The target was a Peptidase A2 domain-containing protein from the Patescibacteria group, possibly a single domain of it.

Target sequence: MKFKYKRIVPGIIRPIIPIALRYKQNSPITYEALVDSGADLCVFPAQIGELLGIDIKSGTSGALSGVIGKSGKIYYHDIVVEIGGNSTQVNAGFSYSKKIQCGFLGQKGIFNIYIVEFQYRKEVVELRPYQNVN

Starting minibinder sequence: HEIRIKVSRKNFMRRAVKAAKKVFELAGLEYNSTDVINTVMQAKDEFLDKNPDAEIMEAILSVEDGKLKVKVKKA

Computed backbone of the complex, before any changes:
């Protein structure tokens, strides 16, 4: 599956791709997320989880770690992430931190099931599934 | 075109995003779903920063110059 980089401002492009998110039998939402090899897991603004119908603070909680200023509480919930018509269940983090203002597709949940190829000069990111696992 | 809602904090995202999409549709304008969602989210967060104990919220949603405007206030 191939996706174009999103143009943010003149001279800045990012591998932000369209996704669909679903929680249980609730209505899905269309959103977008950065393909981020530096993220340990998939993370979304907690408000996206609220839009999906998730009771955010009822989930198991943890601390969001990373670059200075990314500290804060994170709540985990199982959701379905759809990319290019392919759906996968992901244990995703949800945070009320204002530093989380978009979706992030991270190592656990995405990079562990897709081979990810970034072609900056072509402005394309490609996700290919690994071989089937028994 | 403008829509006013009064809604619990818990239901704000769903109700406000639905209302915002409706305002664009009534104006005959196209919109980006992610941009609508992010605009509503930011308005909610800004209001709750100043009103952390609010449980009921009012929002006025309109489109001006092709841009979504969301005003949130105490019920």
């Amino acid at each position: 599956m191939k996706f174009k980089y999103k143009r943010i401002v003149p001279g800045i492009i990012r591998p932000i791709i369209p996704i669909a998110l679903r929680y249980k039998q609730n209505s899905p939402i269309t959103y977008e997320a950065l393909v981020d090899s530096g993220a340990d897991l998939c993370v979304f603004p907690a408000q996206i989880g609220e839009l999906l119908g998730i009771d955010i603070k009822s989930g198991t909680s943890g601390a969001l770690s990373g670059v200075i200023g990314k500290s804060g509480k994170i709540y985990y919930h199982d959701i379905v992430v759809e990319i290019g018509g392919n759906s996968t269940q992901v244990n995703a983090g949800f945070s009320y931190s204002k530093k989380i203002q978009c979706g992030f597709l991270g190592q656990k949940g995405i990079f562990n099931i897709y081979i990810v190829e970034f072609q900056y000069r072509k402005e394309v990111v490609e996700l290919r599934p690994y071989q089937n696992v028994n | 075109h403008e829509i006013r809602i009064k809604v619990s904090r818990k239901n704000f995202m769903r109700r406000a995003v639905k209302a915002a999409k409706k305002v664009f549709e009534l104006a005959g304008l196209e919109y980006n779903s992610t941009d609508v969602i992010n605009t509503v989210m930011q308005a909610k967060d800004e209001f709750l920063d100043k009103n952390p104990d609010a449980e009921i919220m009012e929002a006025i949603l309109s489109v001006e110059d092709g841009k979504l405007k969301v005003k949130v206030k105490k019920a």

All structures and effects on binding described here were predicted by computer, not measured.

Step 1 applied N38->F + M41->N + D45->P to the starting design, the initial baseline, and computed binding dropped sharply. All three sites lay on binder helix 2. N38 had hydrogen-bonded to target Y31, M41 had rested against target P45 and Q47, and D45 had hydrogen-bonded to Q47. The variant could not be placed reliably on the target. Both hydrogen-bonding side chains were gone, and the proline may also have distorted the helix.

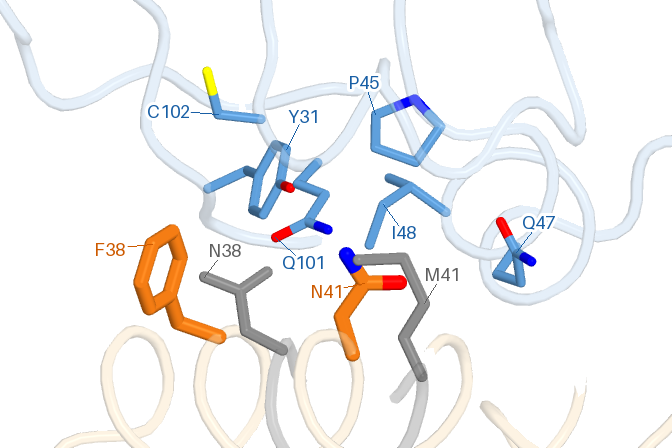
M41->N and N38->F near target Y31, P45 and Q47, with old side chains in gray, new ones in orange and target residues in blue. The close-ups each come from a single predicted structure, whose polar contacts are dashed; the discussion ignores those that don't recur across predictions.

In step 2, M13->P + S33->Y + K44->Y ranked far worse than the baseline. M13, on binder helix 1, had covered target Q47, E50 and L51. On helix 2, K44 had formed a salt bridge with target E50, and S33 had only grazed target T30. No dependable bound model emerged. Proline was a plausible cause, since it lacks both methionine's reach and the backbone NH that a helix uses.

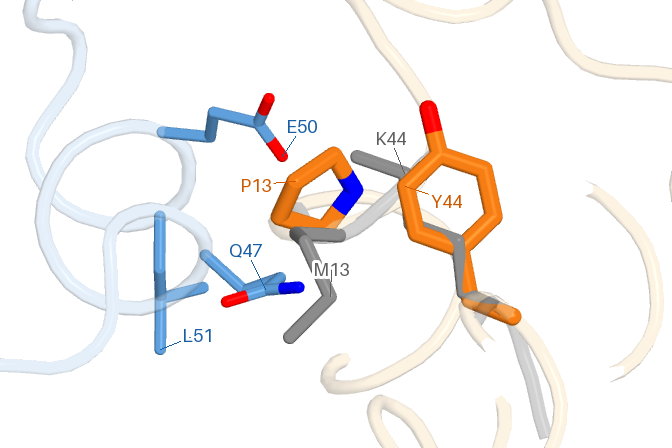
M13->P and K44->Y, overlaid on the earlier design's pose beside target Q47, E50 and L51.

Step 3 tried M13->Y + K44->N + D45->Q, and computed binding fell steeply. Binder Y13 kept target Q47 but no longer packed against E50 or L51. N44 made no lasting contact, and Q45 only brushed target Q47 and K98. Hydrophobic packing, a salt bridge and a hydrogen bond had all gone with little in return, which probably explained the drop.

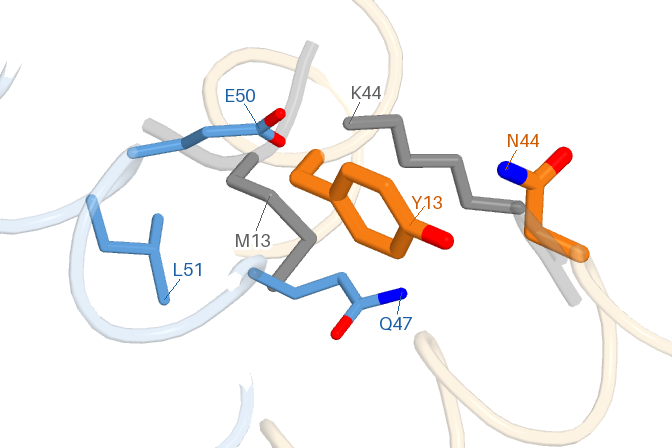
M13->Y and K44->N next to target Q47, E50 and L51.

S33->F + M41->L + D45->M, in step 4, ranked worse. Binder F33 settled against target I29 and T30, while L41 retained P45 and Q47 and added I48. M45 lay against target K98 but gave up the hydrogen bond to Q47, and binder M13 lost touch with target E50. The added nonpolar contact apparently did not make up for these losses.

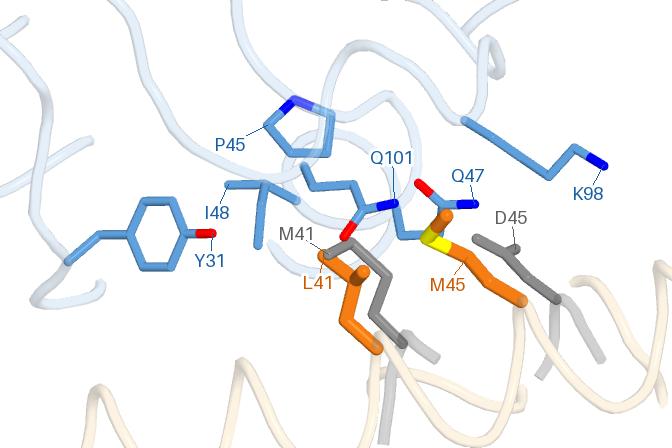
M41->L and D45->M among target P45, Q47, I48 and K98.

With M13->I + Q42->L + D49->Y in step 5, computed binding went far down. The variant's position on the target was uncertain. Binder Q42 had made no stable contact, so suspicion fell on the other two sites. Isoleucine branches close to the backbone and may not have followed M13's path across target Q47, E50 and L51. Tyrosine could not reproduce the salt bridge from binder D49 to target K98.

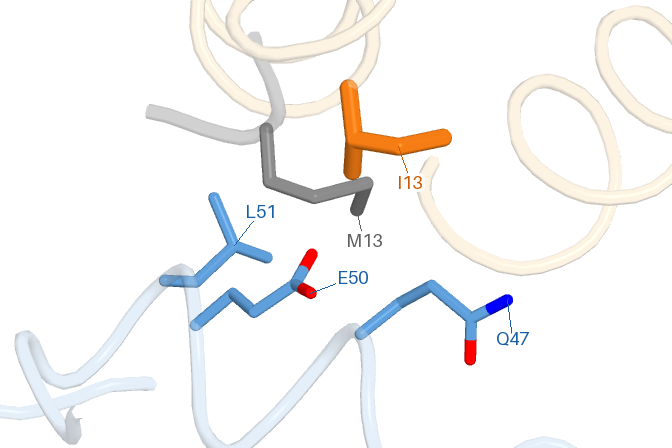
M13->I beside target Q47, E50 and L51.

Step 6, A27->S + E30->D + N38->D, ranked about level with the baseline and was not kept. Binder positions 27, in helix 1, and 30, in a loop, stayed clear of the target. D38 packed against target Y31 and hydrogen-bonded to it, just as N38 had. Aspartate has nearly the shape of asparagine and also accepts hydrogen bonds, which likely made the swap tolerable.

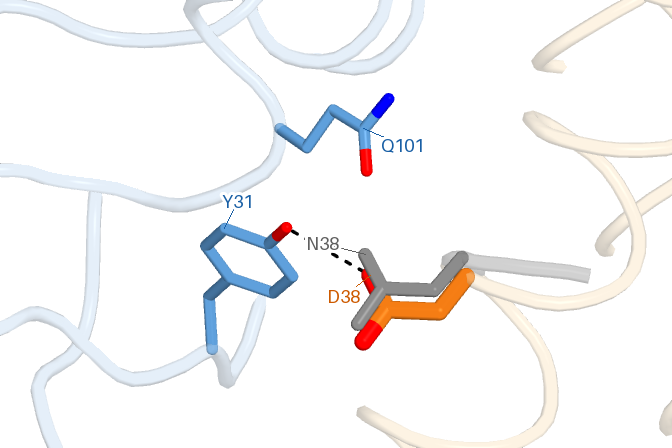
N38->D with target Y31 and Q101.

Step 7 introduced K44->Y + D45->I + K71->E, and computed binding went up. Binder position 44 traded its salt bridge with target E50 for packing on Q47, and position 45 traded its hydrogen bond to Q47 for packing on the same residue. Binder M41 also reached target I48, while position 71, in strand 3, remained off the interface. Covering Q47 with larger nonpolar surfaces may have been worth more than polar links that compete with water, though no mutation could be credited alone. Y44 had also appeared in step 2, so it was presumably not the main trouble there. All three mutations entered the baseline.

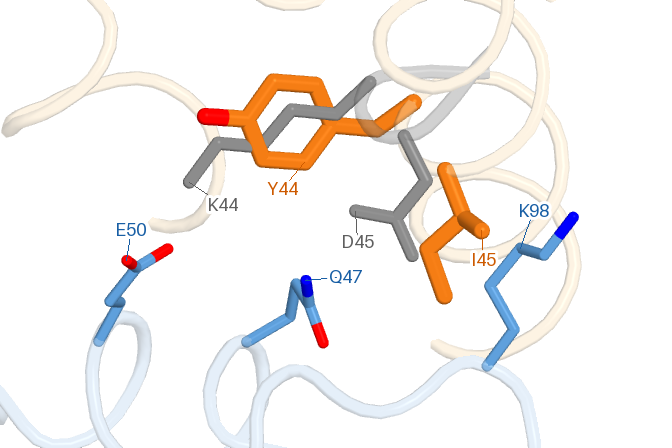
K44->Y and D45->I around target Q47, E50 and K98.

In step 8, M13->D + I45->T + D49->Q ranked far below the new baseline. No trustworthy complex was obtained. Aspartate put a negative charge where binder M13 had met target L51, close to the acidic E50. Threonine offered target Q47 less nonpolar surface than isoleucine, and glutamine removed the charge that had paired with target K98. Any of these could have contributed.

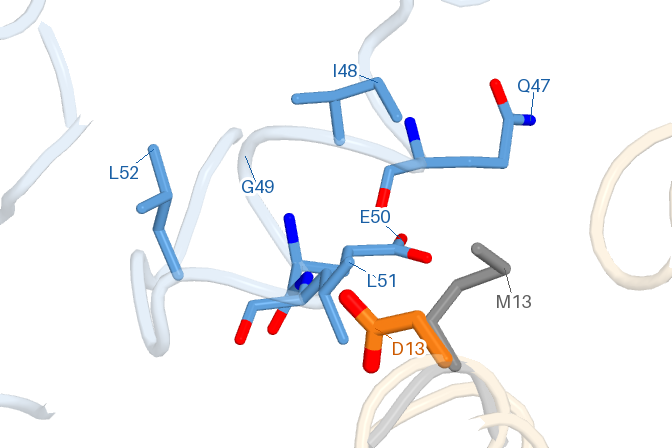
M13->D, superimposed on the earlier design's pose near target Q47, E50 and L51.

Computed binding went down in step 9, with S33->N + I45->D + L61->F. Binder position 33 still only skimmed target T30, and position 61, in strand 2, made no stable contact. The restored D45 regained its hydrogen bond to target Q47, but binder M41 lost target I48. This suggested that isoleucine suited position 45 better than aspartate, although the accompanying mutations left room for doubt.

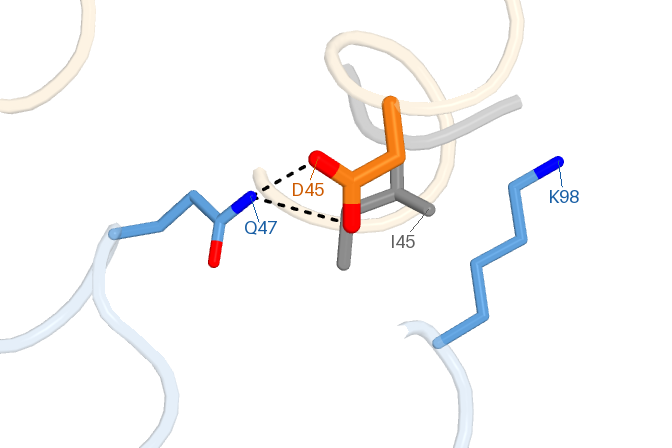
I45->D next to target Q47 and K98.

Step 10 combined M13->L + N38->Y + M41->H and ranked much worse. The variant had no well-defined placement on the target. Histidine is more polar and more rigid than binder M41, which had fitted against target P45, Q47 and I48. Tyrosine was probably too long to keep the hydrogen bond from binder position 38 to target Y31. The effect of leucine at position 13 could not be separated from these.

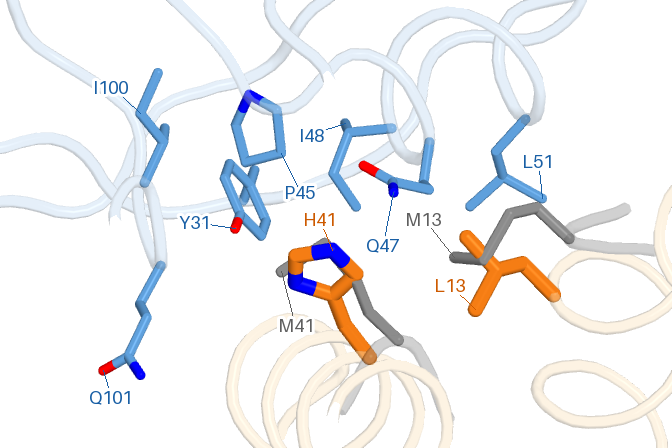
M41->H and M13->L facing target P45, Q47, I48 and L51.

For V17->L + N38->D + I45->F in step 11, computed binding declined sharply. The modelled complex was too uncertain to read contacts from. D38 had been tolerated in step 6, which pointed toward the two enlargements. Binder V17, on helix 1, had sat against target L51, and I45 against target Q47, so bulkier side chains may have crowded surfaces that already fitted.

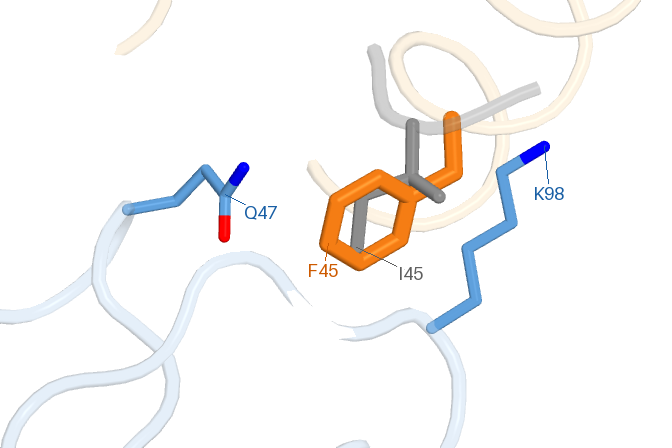
I45->F beside target Q47 and K98.

Step 12 made I37->V + M41->N + Y44->L, which ranked far worse. Binder V37 kept the contacts with target Y31 and L51, but N41 lost P45 and I48, and L44 scarcely reached Q47. Binder I45 also came away from Q47. Binder N38 moved its hydrogen bond from target Y31 to E32, and binder R9 formed a salt bridge with target E50. Shrinking the central side chains seemed to have loosened the interface more than the new polar links could repair.

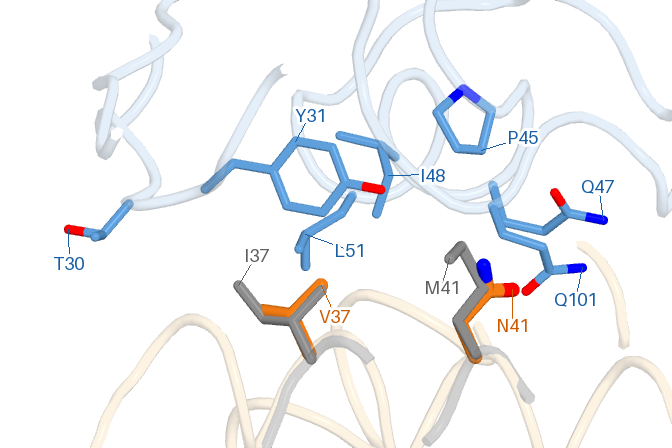
I37->V and M41->N among target Y31, P45, Q47, I48 and L51.

In step 13, Q42->F + I60->T + K67->R raised computed binding. Binder Q42, on helix 2, had by then been hydrogen-bonding to target Q101, and F42 packed against that residue instead. Positions 60 and 67, in binder strands 2 and 3, had no stable target contact before or after. An aromatic face lying against the glutamine was the most direct explanation, though effects of the strand mutations on the fold could not be excluded. This variant became the baseline.

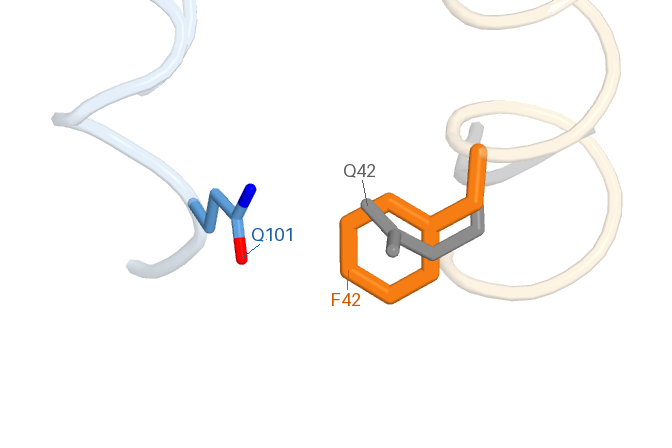
Q42->F beside target Q101.

Step 14, E46->A + N51->H + S62->G, left computed binding essentially unchanged. The binder sites lay in helix 2, a loop and strand 2, respectively, and neither the old nor the new residues engaged the target. That was consistent with the flat result, and the baseline stayed as it was.

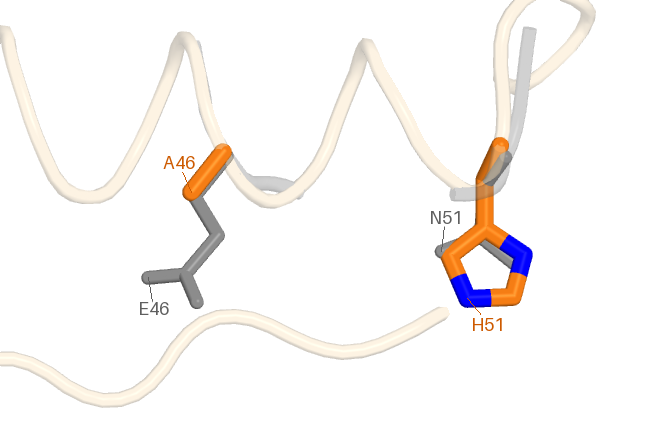
E46->A and N51->H, with no target residue close enough to be drawn.

M13->L + T34->Y + Y44->N ranked much lower in step 15. Binder Y34 lay against target Y31 and E32, as T34 had, but L13 lost target E50, N44 left Q47, and binder V17 lost target L51. New hydrogen bonds joined binder N32 to target E32 and binder S33 to the backbone of target T30, and binder D35 formed a salt bridge with target K6. The binder may have tilted toward the start of its helix 2, gaining polar contacts at the expense of more useful packing.

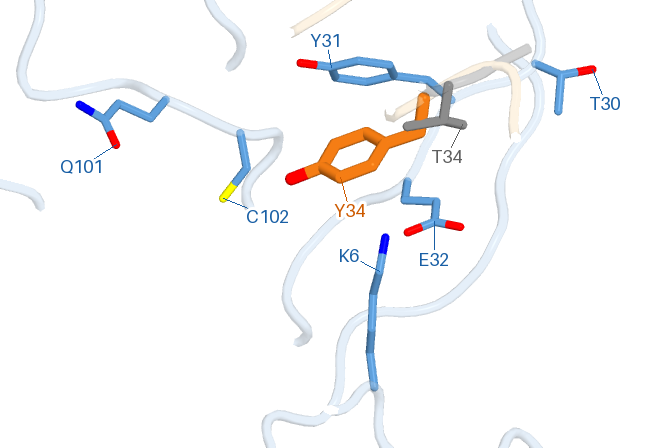
T34->Y near target K6, T30, Y31 and E32.

Step 16 tested M13->E + M41->F + F42->V, and computed binding went down by a wide margin. No convincing bound arrangement was found. Glutamate at binder position 13 may have been repelled by target E50 and was a poor partner for L51. A rigid ring at 41 may not have fitted against target P45, Q47 and I48, and valine at 42 offered target Q101 much less surface.

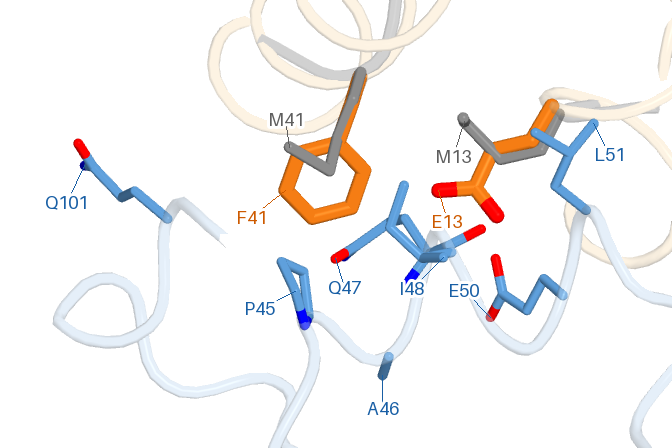
M41->F and M13->E, laid onto the earlier design's pose near target P45, Q47, I48, E50 and L51.

In step 17, N51->H + I56->E + V63->I ranked about the same as the baseline and was set aside. Binder position 51 in the loop and positions 56 and 63 in strand 2 made no lasting contact with the target in either form. As in step 14, changes away from the interface had little net effect.

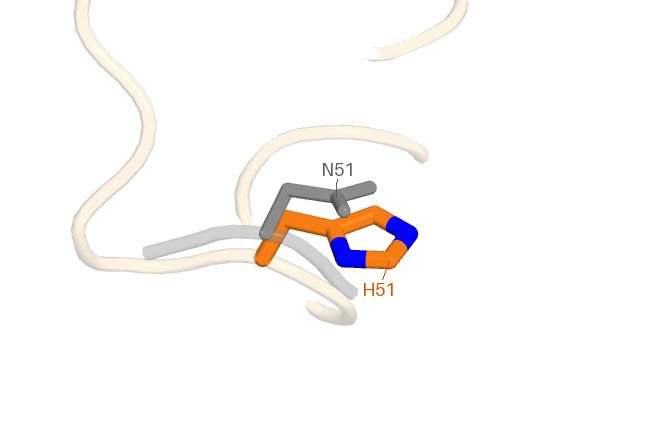
N51->H, with no target residue near enough to appear.

Step 18 applied V17->I + I37->W + I45->T, and the variant ranked far worse. Its binding mode could not be established. Binder V17 and I37 had both packed against target L51, with I37 also meeting target Y31. Enlarging both, especially to tryptophan, could have overfilled that shared space, while threonine reduced the nonpolar surface that binder I45 had presented to target Q47 and K98.

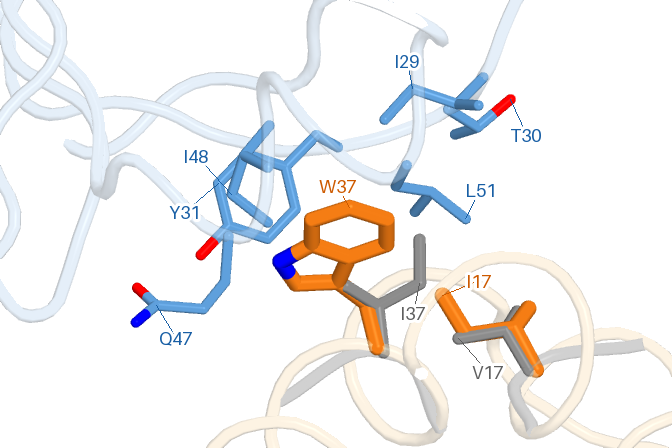
I37->W and V17->I, overlaid on the earlier design's pose by target Y31, I48 and L51.

The best design overall was the baseline from step 13, carrying Q42->F + K44->Y + D45->I + I60->T + K67->R + K71->E. It ranked far better than the starting design, and its interface was predicted with confidence.

Final sequence: HEIRIKVSRKNFMRRAVKAAKKVFELAGLEYNSTDVINTVMFAYIEFLDKNPDAEIMEATLSVEDGRLKVEVKKA

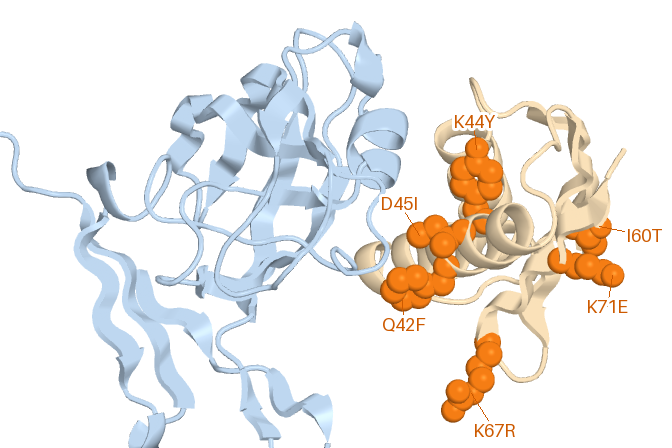
The whole final complex, with the target in pale blue, the binder in pale orange and side chains that differ from the start as orange spheres.

For this target, the predictions favored a closely fitted, mostly nonpolar face on binder helices 1 and 2. Flexible methionines carried its center, with M13 across target Q47, E50 and L51, and M41 across target P45, Q47 and I48. Every variant that replaced either ranked worse, though always with other mutations present. Compact aliphatic side chains, binder V17 and I37, suited target L51, with I37 also meeting Y31.

Along helix 2, the predictions favored packing against the target's glutamines: aromatic Y44 and branched I45 on Q47, and aromatic F42 on Q101. Polar residues kept a place on either side, with binder T34 against target Y31 and E32, a short hydrogen-bonding N or D at binder position 38 for target Y31, and an acidic D49 for target K98.

Although no mutation was tested alone, the predictions argued against prolines in the contact helices, acidic residues at binder position 13, extra bulk at 17, 37 and 38, rings or polar residues at 41, and small polar residues at 44 and 45. New hydrogen bonds and salt bridges at the edges did not rescue variants that had lost central packing.